Q: The target is holo-[acyl-carrier-protein] synthase from the Terrabacteria group.

Target sequence: MQQVGIDIEEISRFENKTIENDSHFLNKIYTENELDYCFSNAQPARHLAARFCAKEAVVKALSNILNKNLSYSQIEILRRENGSPYVNLIGCEENIAIALSLSHDKDKAIAFVIANKL

Starting binder: SSRLEEYMKDEEFRKEFEEVSKYLNEEQLQFLIDALSEQKDIEDAFLILDVAADALENKGASFYSDS

Modelled complex:
Amino acid sequence: MQQVGIDIEEISRFENKTIENDSHFLNKIYTENELDYCFSNAQPARHLAARFCAKEAVVKALSNILNKNLSYSQIEILRRENGSPYVNLIGCEENIAIALSLSHDKDKAIAFVIANKL
Amino acid sequence: SSRLEEYMKDEEFRKEFEEVSKYLNEEQLQFLIDALSEQKDIEDAFLILDVAADALENKGASFYSDS
Repeated sequence: MQQVGIDIEEISRFENKTIENDSHFLNKIYTENELDYCFSNAQPARHLAARFCAKEAVVKALSNILNKNLSYSQIEILRRENGSPYVNLIGCEENIAIALSLSHDKDKAIAFVIANKL
Repeated sequence: SSRLEEYMKDEEFRKEFEEVSKYLNEEQLQFLIDALSEQKDIEDAFLILDVAADALENKGASFYSDS
């Protein structure tokens, strides 16, 4: 059964986060790969917001597919060679096809997810 | 909602909404409607339509034919 999820997040929510001062917060949400990418950018906040937004959209889409929720760090947002986003589900035994689109403009990040159990 | 009704008065918004909705089933359409209704202005609502269209394009690129 096809499921959808959408989430919208204020980028300002993630401003001024640093690994040194916010490690507890960041490690609860993001994988090492995600943090490496986000903090390799001069302005990490939009990238952090986009990934949190995507994780929330995935959680919403999976709410009727899975018997229990995955943690945010189990929903890894990666980039293909062409820069498009994709989802890696860590520690999930179900075969789930996920299509993800991310964008940001002005002060918000937006994610839209389509999920199907295979 | 009254916000989505306002956005639908814009001809370009309405046309884009209708184009995206052609690819959605009833549940997906209702979810999109709810998301659009929550936006504070039409620019944010347009951004959602763009993101939805992109996700639908990826779905149509045979994402569901793997297995």

A: Every structure and binding effect here is computed, not measured.

Q: The first trial is D44I, in the binder's fourth helix. What does D44 touch, and what happens?

A: The starting binder has no reliable placement on the target, so none of its residues has known contacts. Computed binding is about unchanged. Trading this charge for a hydrocarbon side chain does not settle the placement, and the start remains the working design.

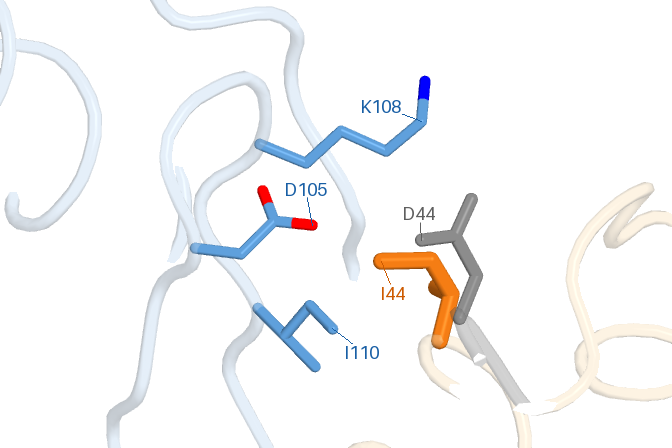
Binder mutation D44I near target D105, K108 and I110, with the old side chain gray, the new one orange and target residues blue. Throughout, dashed lines are the polar contacts of just the one model drawn; the description keeps to bonds found in a majority of the models.

Q: What about I48L with V51R, both in helix 4?

A: The pair ranks lower and is dropped. The binder's position is still uncertain, and the two effects cannot be separated.

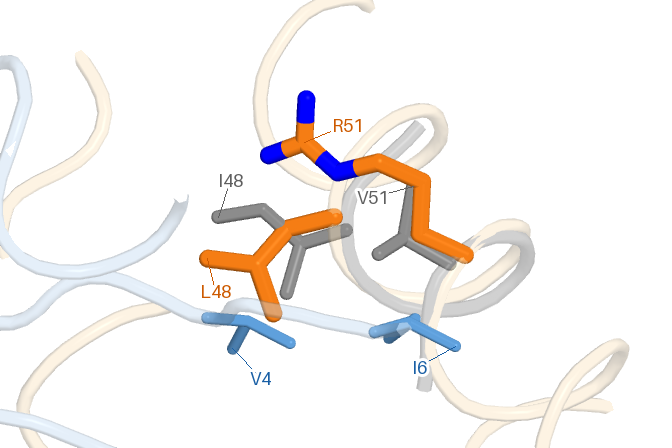
I48L and V51R near target V4 and I6, with the old binder overlaid on the new pose.

Q: And V51R with L56A, in the same helix?

A: Computed binding goes down, so neither is kept. Both remove hydrophobic surface, but no dependable contacts show whether that is the cause.

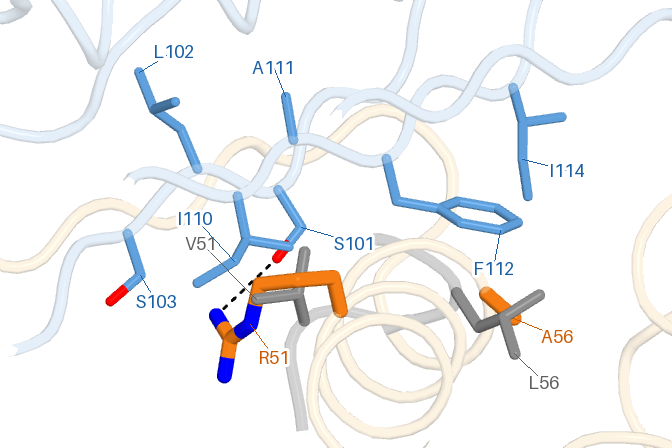
V51R and L56A near target S101, S103, F112 and I114.

Q: D44E lengthens the acidic side chain by one carbon. How does it fare?

A: It is predicted to be tolerated, with no gain and no clear docking site. The working design keeps aspartate.

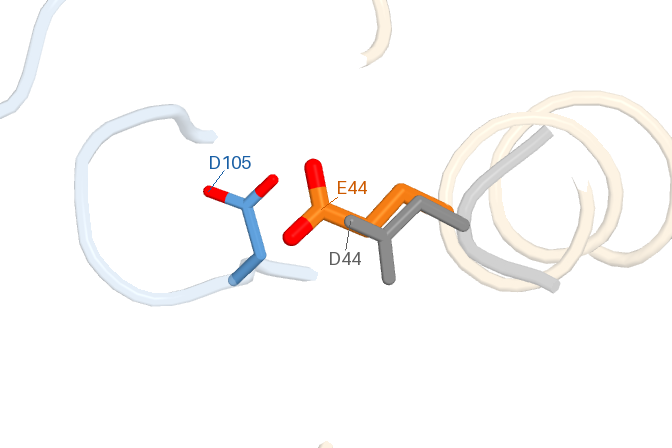
D44E near target D105, with the old binder overlaid on the new pose.

Q: What does V51N do?

A: It is predicted to diminish binding and is discarded. The placement stays unresolved, though this single mutation suggests that position 51 prefers a nonpolar side chain.

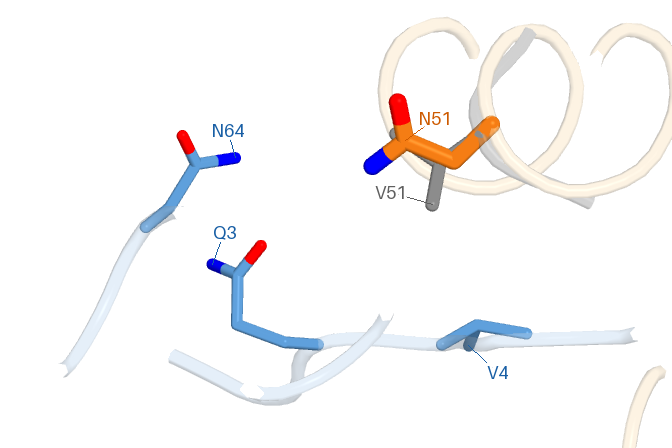
V51N near target Q3, V4 and N64, with the old binder overlaid on the new pose.

Q: How about K40D, in the loop before helix 4, with A55Y in that helix?

A: They come out behind in the prediction and are left out. With no trustworthy complex, either the reversed charge or the bulky ring could be responsible.

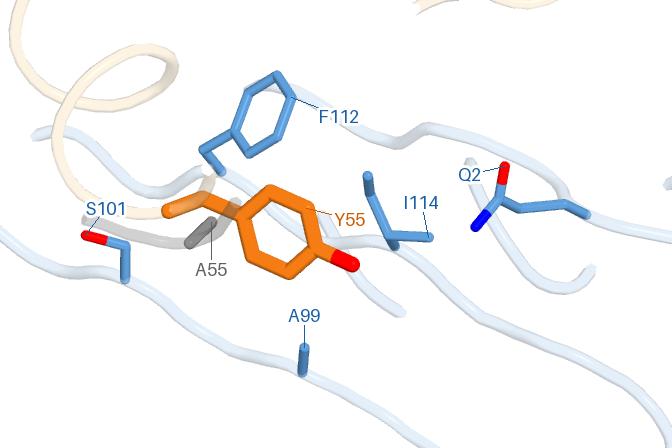
A55Y near target A99, S101, F112 and I114.

Q: What comes of K59M in helix 4 and D66V in the tail?

A: The ranking holds about level. Removing these charges leaves the binder unplaced, and neither mutation is retained.

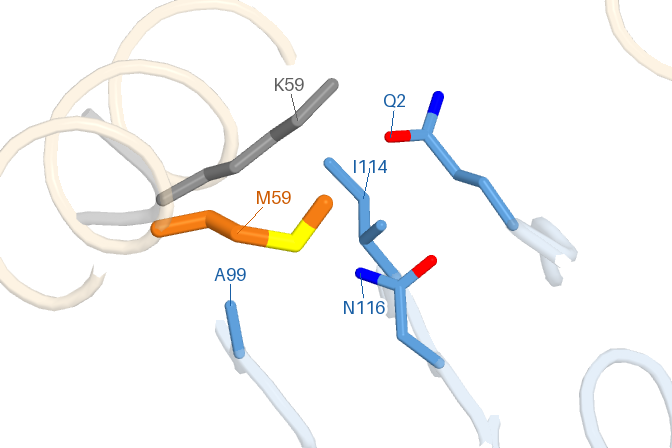
K59M near target Q2, A99, I114 and N116.

Q: F31K swaps a ring for a positive charge in helix 3. What follows?

A: Computed binding hardly moves, and F31 stays. Without a settled interface, this says little about what the position needs.

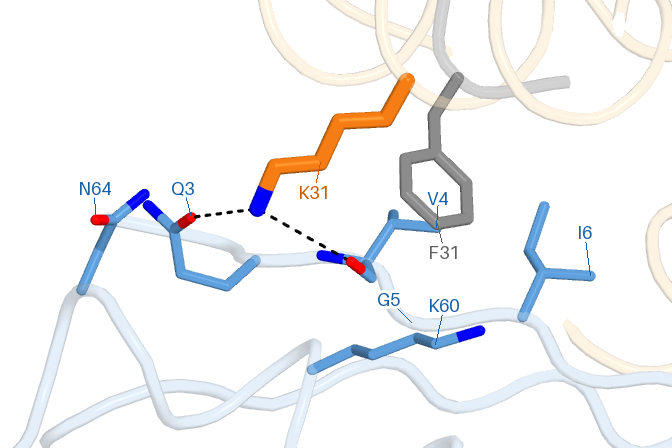
F31K near target V4, I6 and K60.

Q: And E27Y in helix 3 with L47F in helix 4?

A: The combination is predicted to be damaging and is set aside. There are no reliable contacts to implicate either new ring.

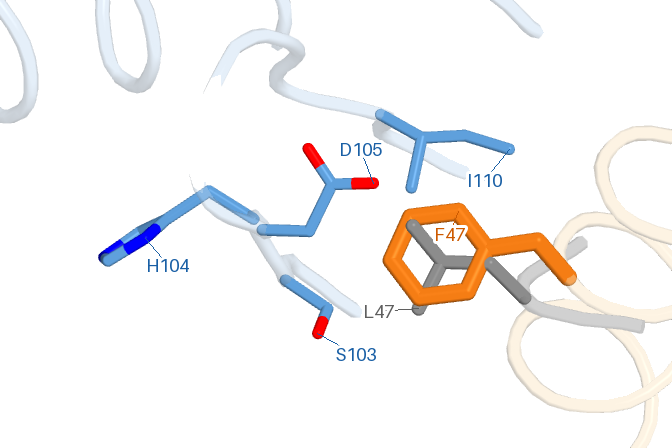
L47F near target S103, H104, D105 and I110.

Q: What about E5Q, in helix 1, with V51R?

A: This ranks lower and is dropped, with the docking still uncertain. V51R has now fallen behind with three different partners, which casts suspicion on it without isolating it.

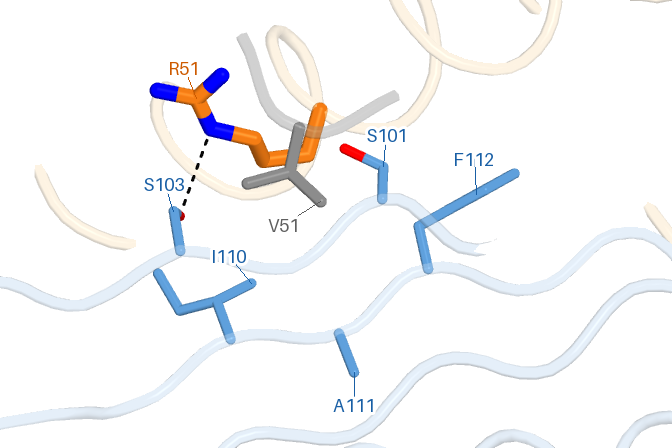
V51R near target S101, S103, I110 and F112.

Q: What does D66E do in the tail?

A: It is predicted to be neutral. This conservative swap brings no definite placement, and the start is still the working design.

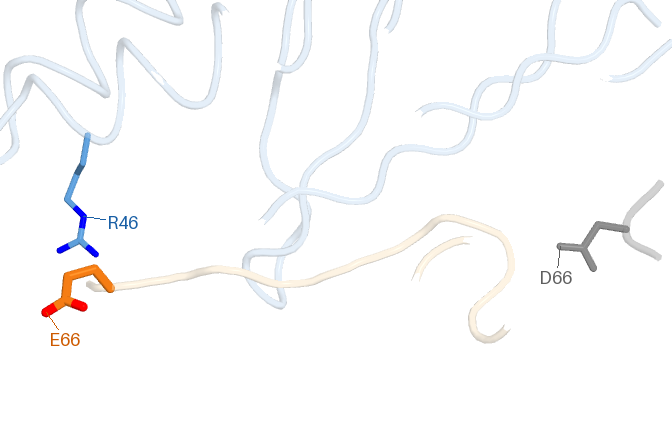
D66E near target R46, with the old binder overlaid on the new pose.

Q: How does D44I fare with N58Q, both in helix 4?

A: Neither old residue has an established contact. Computed binding goes up, and the pair enters the working design. The binder now has a credible placement: I44 rests against target K108, and Q58 hydrogen bonds to the backbone of target L100.

Glutamine's extra carbon may let its amide reach that strand, while isoleucine can lie along lysine's hydrocarbon stem. D44I alone made no difference, so N58Q matters here, but whether it works without I44 is untested.

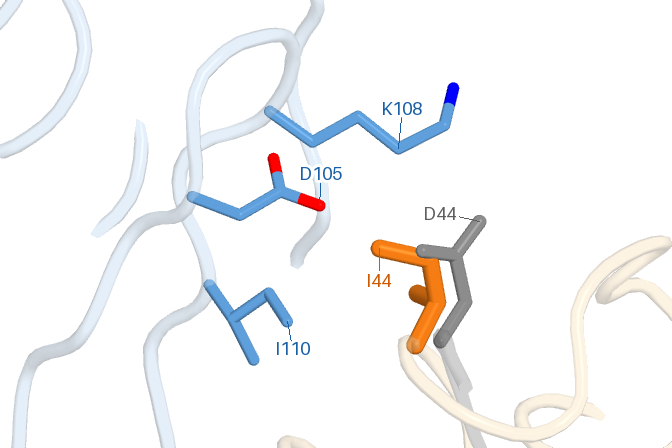
D44I near target D105, K108 and I110.

Q: Binder K59 lies against target I114. What happens with K59A?

A: It is predicted to boost binding greatly and joins the working design. A59 still touches I114, so a methyl group may suit this hydrophobic spot better than a long, charged chain. The earlier methionine brought no gain, though it came with another mutation in an unplaced binder.

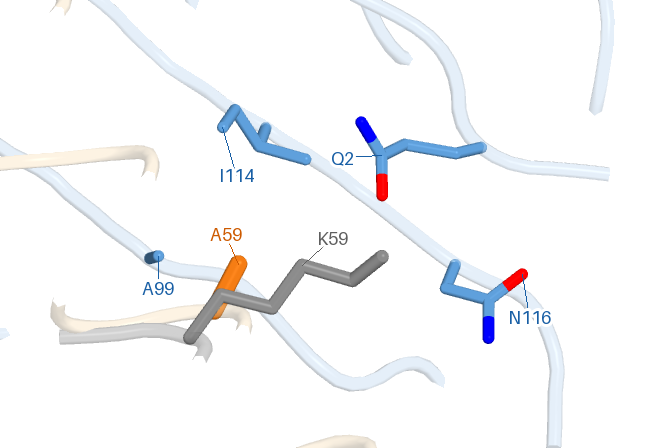
K59A near target Q2, A99, I114 and N116.

Q: Binder V51 sits against target S101, L102, S103 and F112. What about V51W?

A: Computed binding drops sharply, and valine stays. The binder loses its defined placement. Tryptophan is probably too large for a spot where the helix lies close to the target's strands.

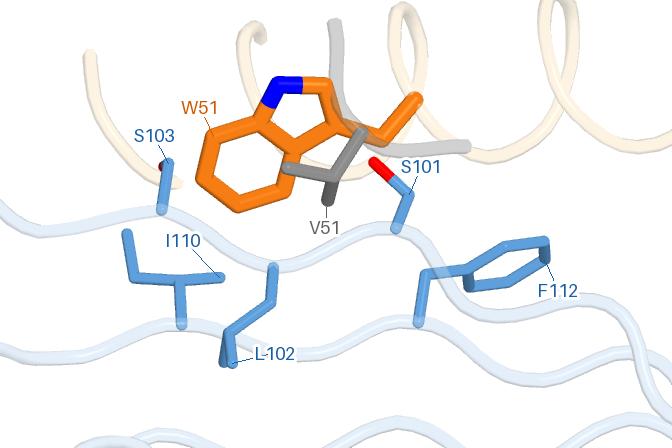
V51W near target S101, L102, S103, I110 and F112.

Q: Binder Y64, late in helix 4, has no lasting target contact. What does Y64R do?

A: It is predicted to be tolerated, without benefit, and is not kept. Arginine finds no consistent partner either, so the position seems to lie outside the interface.

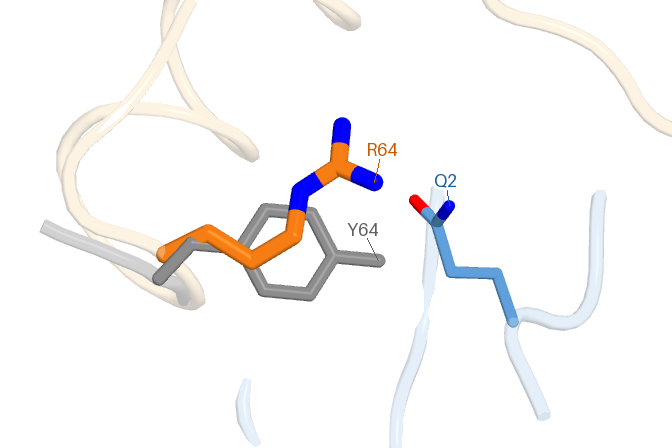
Y64R near target Q2.

Q: Binder L56 touches target I114. How does L56E fare?

A: It comes out far behind in the prediction and is discarded. The complex is no longer reliably defined. A carboxylate beside isoleucine would give up water without gaining a polar partner, which may explain the loss.

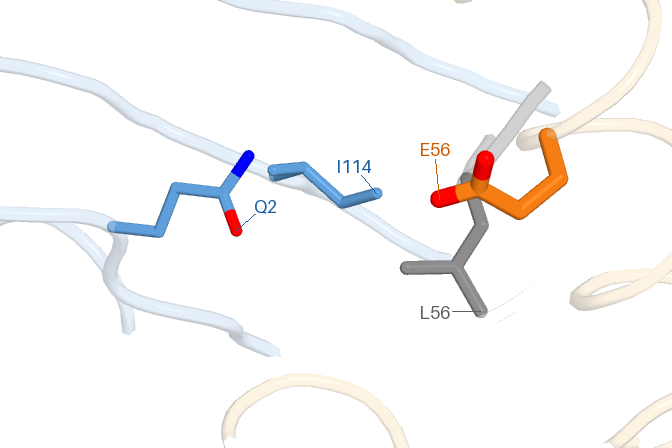
L56E near target Q2 and I114.

Q: Binder L36, in helix 3, has no lasting target contact. What comes of L36I?

A: It ranks far higher and is carried into the working design. I36 also makes no persistent target contact, but binder Q28 and the backbone of binder Y23 gain hydrogen bonds to target Q2. The shifted branch point may adjust how the helices fit together, an indirect effect that the contacts cannot confirm.

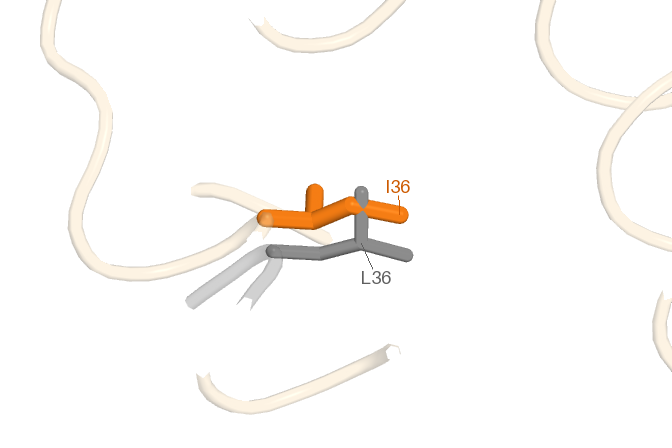
L36I, with no target residue close enough to be drawn.

Q: What about V51R alone, replacing the valine that meets target S101, L102, S103 and F112?

A: It is predicted to be severely damaging, so valine remains. R51 hydrogen bonds to target S101 and touches S101, L102, S103 and I110, but not F112. Binder D41 and E43 gain salt bridges to target K106, and binder L47 reaches target D105. Meanwhile, binder Q28 loses its hydrogen bond to target Q2, and binder I44 leaves D105.

The long, charged side chain seems to shift the binder, and the new polar contacts do not compensate. Together with asparagine and tryptophan, this suggests that the site needs something both compact and nonpolar.

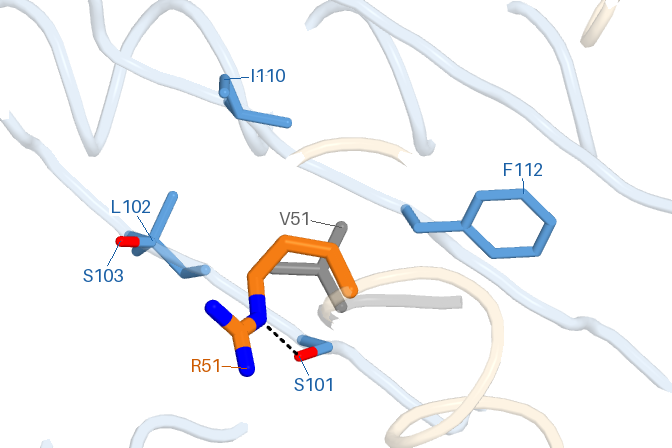
V51R near target S101, L102, S103, I110 and F112.

Q: And L56F, replacing the leucine that touches target I114?

A: Computed binding falls steeply, and leucine stays. F56 touches both F112 and I114 on the target, but binder Y23 and Q28 lose their hydrogen bonds to target Q2, and binder L32 comes away from target I6. The ring may push helix 3 out of position. Since glutamate also fell behind, shape seems to matter here as well as hydrophobicity.

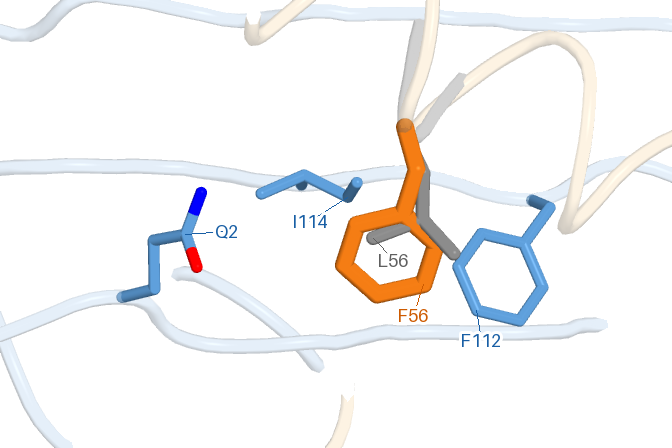
L56F near target Q2, F112 and I114.

Q: Which design is best overall?

A: The one carrying L36I, D44I, N58Q and K59A. It ranks far above the start and has a confidently predicted interface.

Final binder: SSRLEEYMKDEEFRKEFEEVSKYLNEEQLQFLIDAISEQKDIEIAFLILDVAADALEQAGASFYSDS

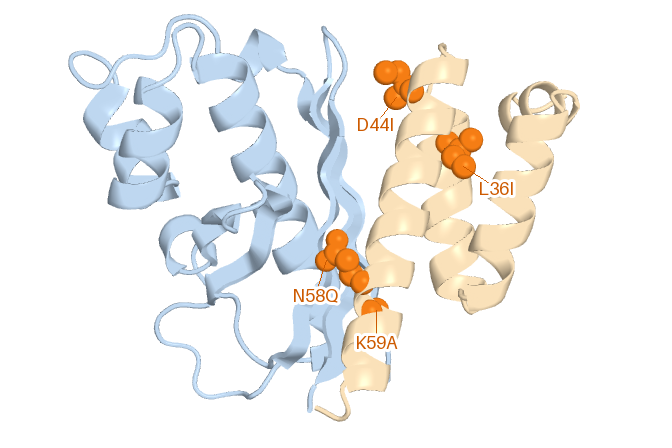
The final complex, with the target pale blue, the binder pale orange and side chains that differ from the start as orange spheres.

Q: What does this target want from a binder?

A: The predictions favor a helix that lays small and medium aliphatic side chains across the target's strands. Binder L47 and I48 cover target I110, with I48 also reaching I8. Binder V51, A52 and A55 meet target F112, while A55, L56 and A59 meet target I114. At one end, binder I44 rests on target D105 and K108. From helix 3, binder L32 and A35 cover target I6.

Polar groups in the model border this patch. Binder D54 hydrogen bonds to target S101, and binder Q58 touches target A99 and bonds to the L100 backbone. Binder Q28 and the Y23 backbone hold target Q2, with Q28 also against V4. Several of these positions were never varied alone, so their roles rest on the modelled contacts.

The clearest predicted preferences in the binder are valine at 51, leucine at 56, alanine at 59, glutamine at 58 alongside isoleucine at 44, and isoleucine at 36 behind the interface. The predictions disfavor polar or bulky residues at 51, an acid or an aromatic ring at 56, and lysine at 59, even where a larger side chain adds contacts.